Tuning a nanobody against a bacterial acylphosphatase

The target was a bacterial acylphosphatase, a small enzyme that hydrolyzes acyl phosphates. The binding site ran from a helix, through a loop, and along a strand.

Target sequence: MEKKGAIIKIYGKVQGVGFRYYTQQKAHELSIDGFVQNRPDGSVYVEAEGSEENLDAFILWCHDGPGWARVTNITVQRTPAFGYDEFTIK

The binder was a nanobody, with this starting sequence: EVQLVESGGGTVQPGGSLRLSCEVSGTGFIILRMGWDRQAPGKQRELVATIASNGIIKYADSVKGRFAISRDKDKNTVYLEMNNLKPEDTAVYYCDVFVADRETFDGSTSWGQGTQVTVSS

The two are predicted to dock like this:
């Protein structure tokens, strides 16, 4: 299946709540490769790629995040596949 | 575009009850969470309660057991039943909704104009 990519920027109460850990777990569940990292402005930044269907499911999961998170704003930029072979925490 | 209409605020005595409601209207989005924040004079806005589209409900510790949030999916309306009200519950209460754009999946929060709740003897 053809891979698609996305850049996802997640804002709110999203650092210090296990977001990166659970994002990696969800990515593994959906066969998503890429990475997640915290940004100095308090946001979470994600580059993700996978099948279109699984990528969409992954993006929608990011709207909720883990149970302690409160996501208030998300931006999504669709991209071609990046070429990742695993999903890492940076 | 998201539009919010709040109602149900007012003045009650301690121990009293109020029911807030908020109707969400518009097209082009998926409602993922609905809820209520409040802001008392001189304090920061704080979360009161949220209800997610998957049914998960969260409450602030200060209102657990006294407040109940619920949702009418057919009307896109969220309610907050407030029981055993205390003077410290006095605040402006804001309906909030978190939505995803159906085409882009961009997510954003919208707040209502706020409704005053006053608990005084």
């Amino acid at each position: 299946m053809e891979k698609k990519g996305a850049i996802i920027k997640i804002y709110g109460k999203v650092q210090g709540v296990g977001f990166r850990y659970y994002t990696q777990q969800k990515a593994h569940e959906l066969s998503i490769d890429g990475f997640v990292q915290n940004r100095p402005d308090g946001s979470v930044y994600v580059e993700a790629e996978g099948s279109e269907e699984n990528l969409d499911a992954f993006i929608l999961w990011c709207h909720d995040g883990p149970g302690w998170a409160r996501v208030t704003n998300i931006t999504v930029q669709r991209t071609p596949a990046f070429g990742y072979d695993e999903f890492t925490i940076k | 575009e998201v539009q919010l209409v709040e109602s149900g605020g007012g003045t009650v005595q301690p121990g009293g009850s109020l029911r807030l409601s908020c109707e969400v209207s518009g097209t082009g989005f998926i409602i993922l969470r609905m809820g209520w924040d409040r802001q008392a004079p001189g304090k920061q806005r704080e979360l009161v309660a949220t209800i997610a589209s998957n049914g998960i409900i969260k409450y602030a510790d200060s209102v657990k057991g006294r407040f109940a949030i619920s949702r009418d999916k057919d009307k896109n309306t969220v309610y907050l039943e407030m029981n055993n009200l205390k003077p410290e519950d006095t605040a402006v209460y804001y309906c909030d909704v978190f939505v995803a754009d159906r085409e882009t999946f961009d997510g954003s929060t919208s707040w209502g104009q706020g409704t005053q709740v006053t608990v005084s003897s």

Residues are numbered sequentially along each chain, not by an antibody scheme. The structures and outcomes here all came from a structure prediction model, and no binding was measured.

On the target, the helix presented Asp56, Ile59, Leu60, His63 and Asp64, the loop ran from Gly65 to Arg70, and the strand began at Val71. The nanobody's CDR3 lay along the strand and reached the helix with Phe105, while CDR1 met the helix and CDR2 met the loop. Each step below was compared with the parent, meaning the best design up to that point.

Step 1 changed Asp106 to Leu in CDR3, and the result was far inferior by the score. The aspartate had formed a hydrogen bond with the backbone of target Val76. With leucine, the model could not place the nanobody reliably, so there were no new contacts to read. Leucine is similar in size but cannot hydrogen bond through its side chain, which suggests that this polar link helped hold CDR3 to the strand.

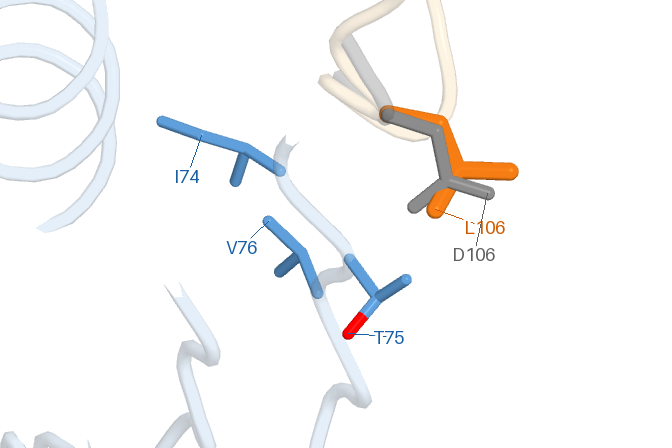
Asp106 to Leu beside target Ile74, Thr75 and Val76, with the old side chain in gray, the new one in orange and target residues in blue. Here and below, any dashes link polar atoms that lie close in one sampled model; some don't hold up in repeat predictions, and the text doesn't count them.

Step 2, Leu32 to Trp in CDR1, made the nanobody more likely to bind, by the model. Leucine had rested against target His63 alone. The larger indole ring spread across Leu60, His63 and Asp64, and also formed a hydrogen bond with Asp64. Covering more of the helix probably accounted for the gain, and this design became the parent.

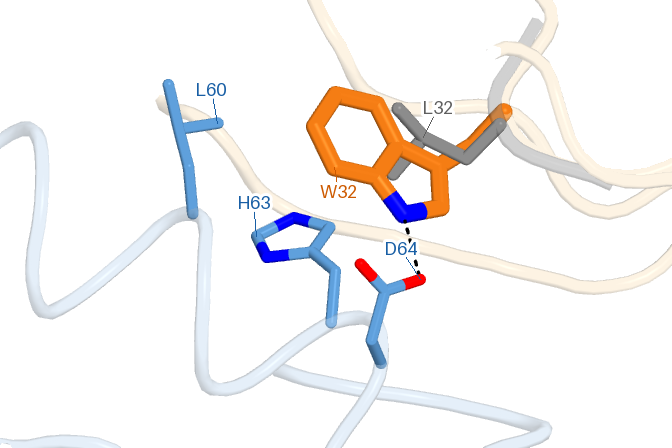
Leu32 to Trp, shown with target Leu60, His63 and Asp64.

In step 3, Lys58 to Ile in CDR2 was inferior by the score. Lysine had donated a hydrogen bond to the backbone of target Gly67, whereas isoleucine only grazed that residue. The binder's Phe98 picked up a contact with target Ile74, but the parent still stood. A short, greasy side chain seemed a poor match for exposed loop backbone, since it gave up the bond and found nothing nearby to replace it.

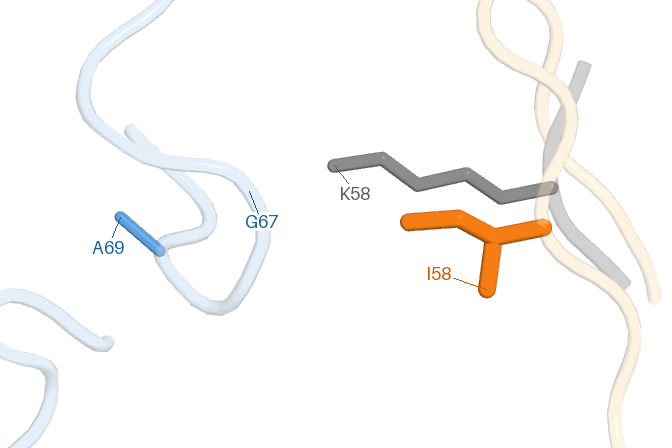
Lys58 to Ile near target Gly67 and Ala69.

Step 4 replaced Gly107 with Ser in CDR3, and the model rated this design less likely to bind. Glycine had paired backbone to backbone with target Ile74. Serine kept that pairing and added hydrogen bonds to His63 and the Ile74 backbone. Elsewhere, though, the binder's Arg33 lost its bond to the His63 backbone and came close to the similarly charged target Arg70. Even a small side chain here may have nudged the interface, so extra hydrogen bonds were no guarantee of a better design.

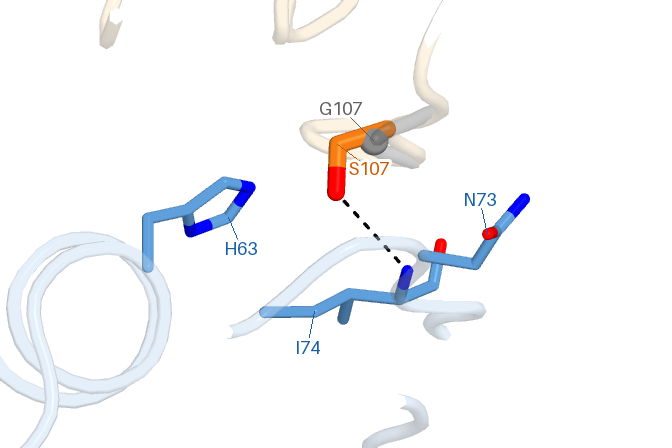
Gly107 to Ser among target His63, Asn73 and Ile74.

Step 5 tried Gly107 to His, which came out far inferior by the score. Where glycine had sat snugly against the backbone of target Ile74, histidine left the model without a dependable arrangement for the complex. Together with the serine result, this suggested little room for a side chain between the target's strand and helix. Glycine stayed.

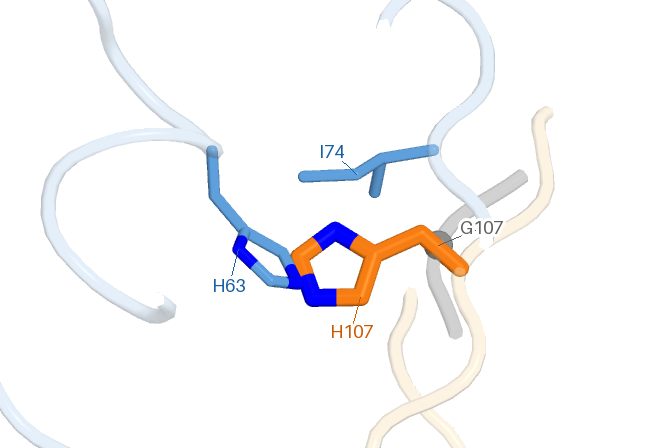
Gly107 to His, laid onto the parent's pose beside target His63 and Ile74.

Ile56 to Ser in CDR2, step 6, left the score about level. Neither residue made lasting contact with the target, which probably explains why trading a hydrophobic side chain for a small polar one mattered so little. The parent was kept.

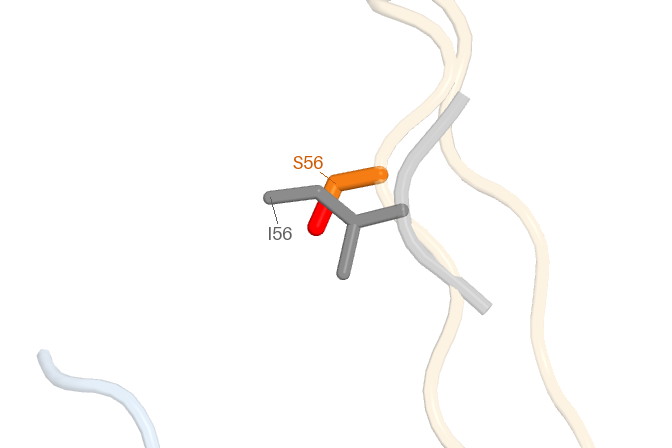
Ile56 to Ser, with no target residue close enough to be drawn.

Step 7 changed Ala100 to Met in CDR3, giving a design that was superior by the score. Alanine had only brushed target His63, while methionine reached far enough to lie against both His63 and Leu60. Its long, flexible, nonpolar side chain presumably filled space on the same stretch of helix that the binder's Trp32 covered. Met100 was carried forward.

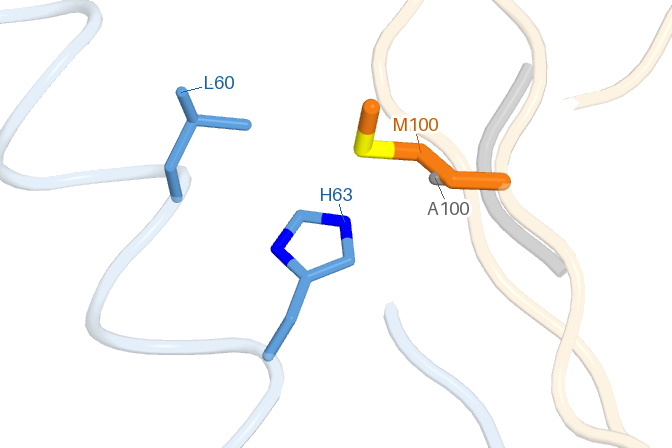
Ala100 to Met against target Leu60 and His63.

Step 8 combined Trp32 to Phe in CDR1, Ala52 to Lys and Lys58 to Asn in CDR2, and Phe98 to Leu in CDR3. By the model, the combination was more likely to bind, and it became the parent. Phe32 kept the contacts with target Leu60 and His63 but gave up those with Asp64. Leu98 touched His63, Val71 and Thr72 as phenylalanine had, and Asn58 preserved the bond to the Gly67 backbone.

The most visible change was at binder position 52. Alanine had made no lasting contact, but lysine lay against target Asp64 and hydrogen bonded to the backbone of Asp64, Pro66, Gly67 and Ala69. An ammonium group is well suited to the carbonyl oxygens exposed where a helix ends in a loop. The binder's Ser53 also gained a backbone bond to Asp64. Meanwhile its Arg33 lost both the Asp64 salt bridge and the bond to the His63 backbone, and settled against target Arg70. Because the substitutions arrived together, none could be credited alone.

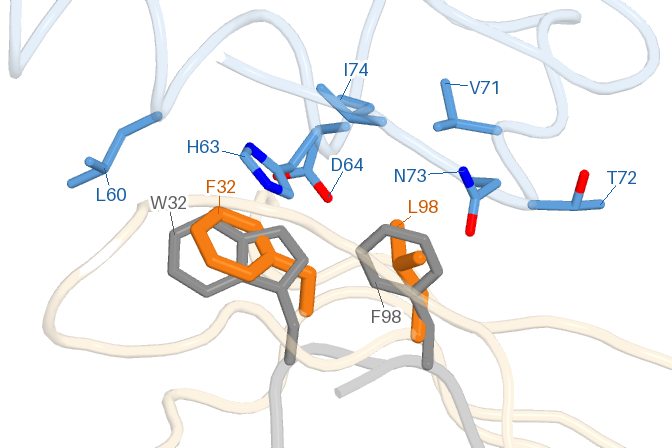
Phe98 to Leu and Trp32 to Phe, with target Leu60, His63, Asp64 and Val71 through Ile74.

Step 9, Asn54 to Ser in CDR2, made binding about equally likely by the model. Serine lost the close fit that asparagine had against target Asp64 but retained the hydrogen bond from its own backbone, which does not require a particular side chain. Asn54 remained.

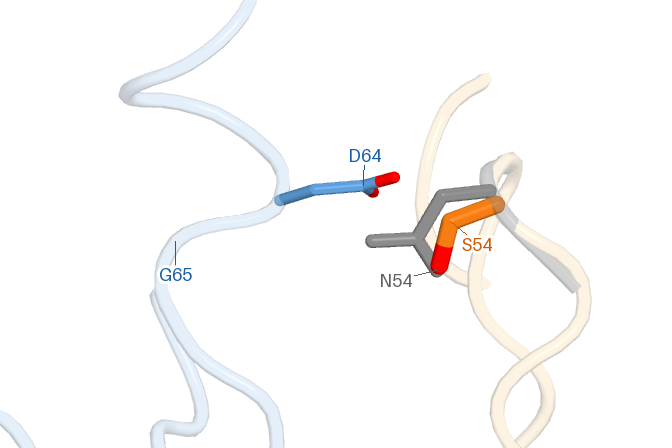
Asn54 to Ser next to target Asp64 and Gly65.

With Asn58 to His in step 10, the score again stayed roughly even. The bond to the backbone of target Gly67 disappeared, as did a contact between the binder's Ile56 and Gly67, but the histidine ring leaned on target Trp68. That new contact may have offered the compensation that isoleucine lacked at this position. The parent was unchanged.

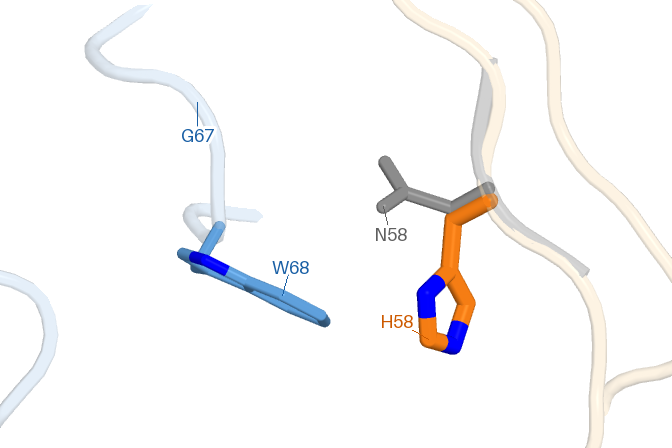
Asn58 to His beside target Gly67 and Trp68.

Step 11 turned Arg33 to Lys in CDR1 and proved inferior by the score. Arginine had lain against target Arg70, despite their like charges, and hydrogen bonded to the Val71 backbone. Lysine kept the nearby positive charge but neither contact. The binder's Ser53 and Asn54 also lost their backbone bonds to target Asp64, although Phe32 gained a contact there. Arginine's flat guanidinium group can stack and donate hydrogen bonds at once, which lysine probably could not imitate.

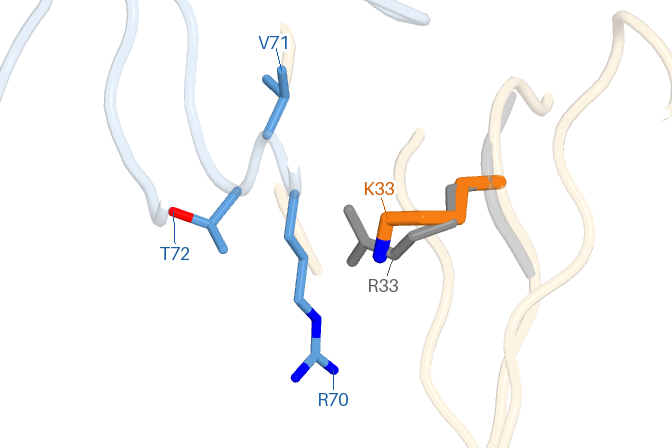
Arg33 to Lys with target Arg70, Val71 and Thr72.

In step 12, Asp96 to Gln in CDR3 was neither superior nor inferior by the score. The salt bridge with target Arg70 gave way to a glancing contact, and the binder's Asn58 lost its bond to Gly67. Framework residue Asp37 also paired with Arg70, which may have made Asp96 dispensable. The aspartate was retained.

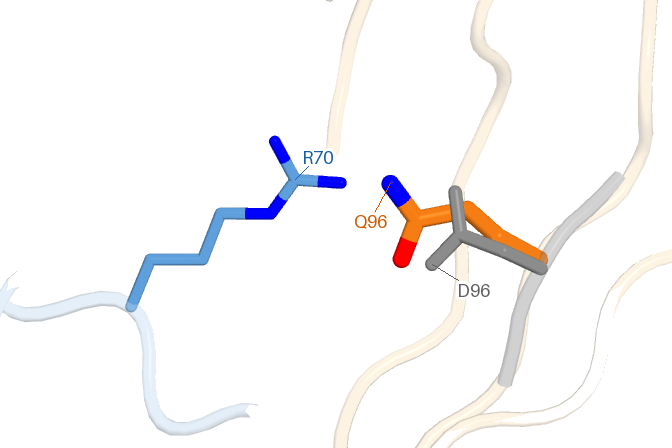
Asp96 to Gln facing target Arg70.

Step 13, Ile56 to Leu, left the modelled likelihood of binding much the same. In this parent the binder's Ile56 rested against target Gly67, and leucine, its isomer, did likewise. The binder's Asn54 lost its close fit against Asp64 at no evident cost. The substitution was not adopted.

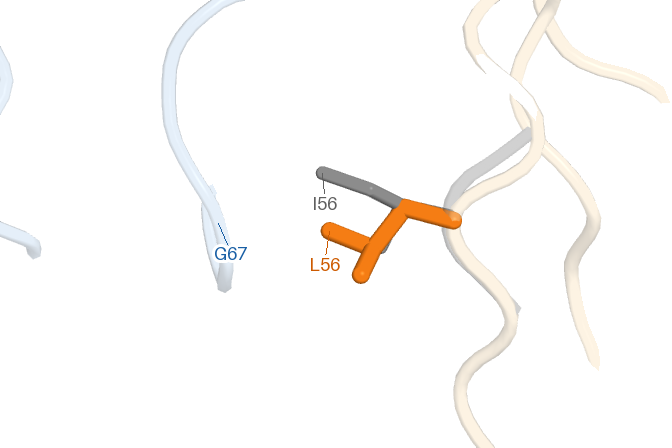
Ile56 to Leu beside target Gly67.

Ser108 to Arg in CDR3 came in step 14 and scored on a par with the parent. Both side chains merely skimmed target Thr72 and Asn73, so the added length and charge apparently found no partner. Serine stayed.

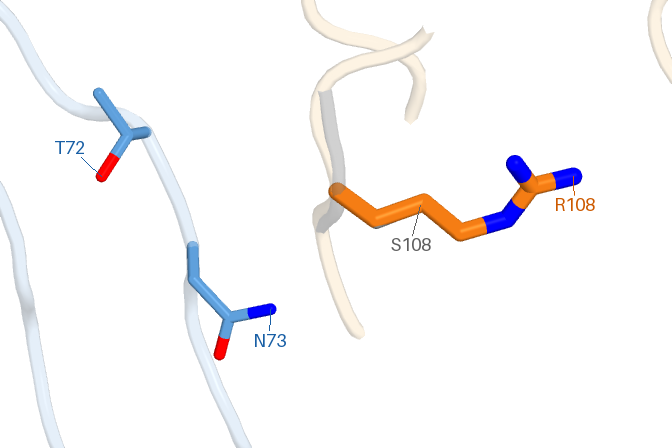
Ser108 to Arg near target Thr72 and Asn73.

Step 15 changed Arg33 to Tyr, and binding became less likely by the model. Tyrosine still lay against target Arg70 and bonded to the Val71 backbone, and it removed the like-charge pairing. The contacts therefore did not explain the decline. Since lysine had also fallen short, neither charge alone nor these contacts alone seemed to replace arginine, which was kept.

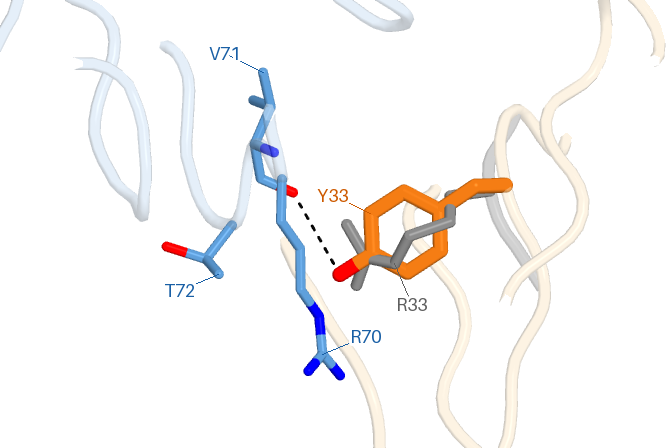
Arg33 to Tyr with target Arg70, Val71 and Thr72.

Step 16, Ile56 to Gly, was about equal to the parent by the score. Removing the side chain ended the contact with target Gly67, which suggested that this contact contributed little.

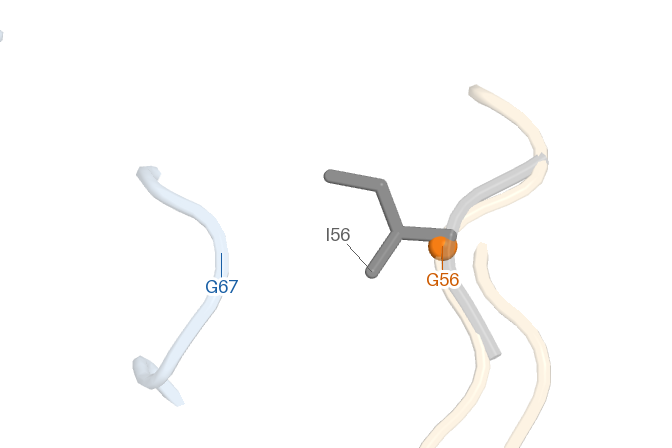
Ile56 to Gly near target Gly67.

The best design overall was thus the one from step 8, carrying Phe32, Lys52, Asn58, Leu98 and Met100. It was far superior to the start by the score, and its interface was predicted with confidence.

Final sequence: EVQLVESGGGTVQPGGSLRLSCEVSGTGFIIFRMGWDRQAPGKQRELVATIKSNGIINYADSVKGRFAISRDKDKNTVYLEMNNLKPEDTAVYYCDVLVMDRETFDGSTSWGQGTQVTVSS

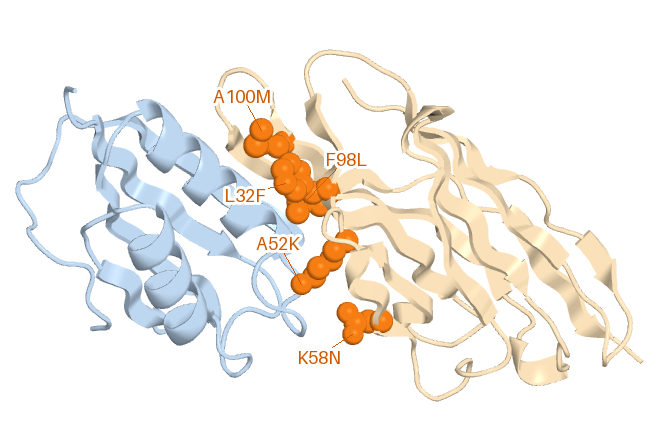
The final complex, with the target in pale blue, the nanobody in pale orange and side chains that differ from the start as orange spheres.

For this target, the predictions favored broad nonpolar coverage of the helix around Leu60 and His63, from an aromatic at binder position 32 and methionine at 100, alongside the untested Phe105. Along the strand they favored glycine at 107 and aspartate at 106, with backbone pairing from Gly107 and Thr109. At the loop, the preferred design offered hydrogen bond donors from Lys52 and Asn58, though their individual worth was not isolated, and kept an acidic partner for target Arg70. Binder positions 54, 56, 96 and 108 tolerated the changes tried. The predictions argued against adding a side chain at 107, putting a greasy aliphatic one at 58 or 106, or trading Arg33 for lysine or tyrosine.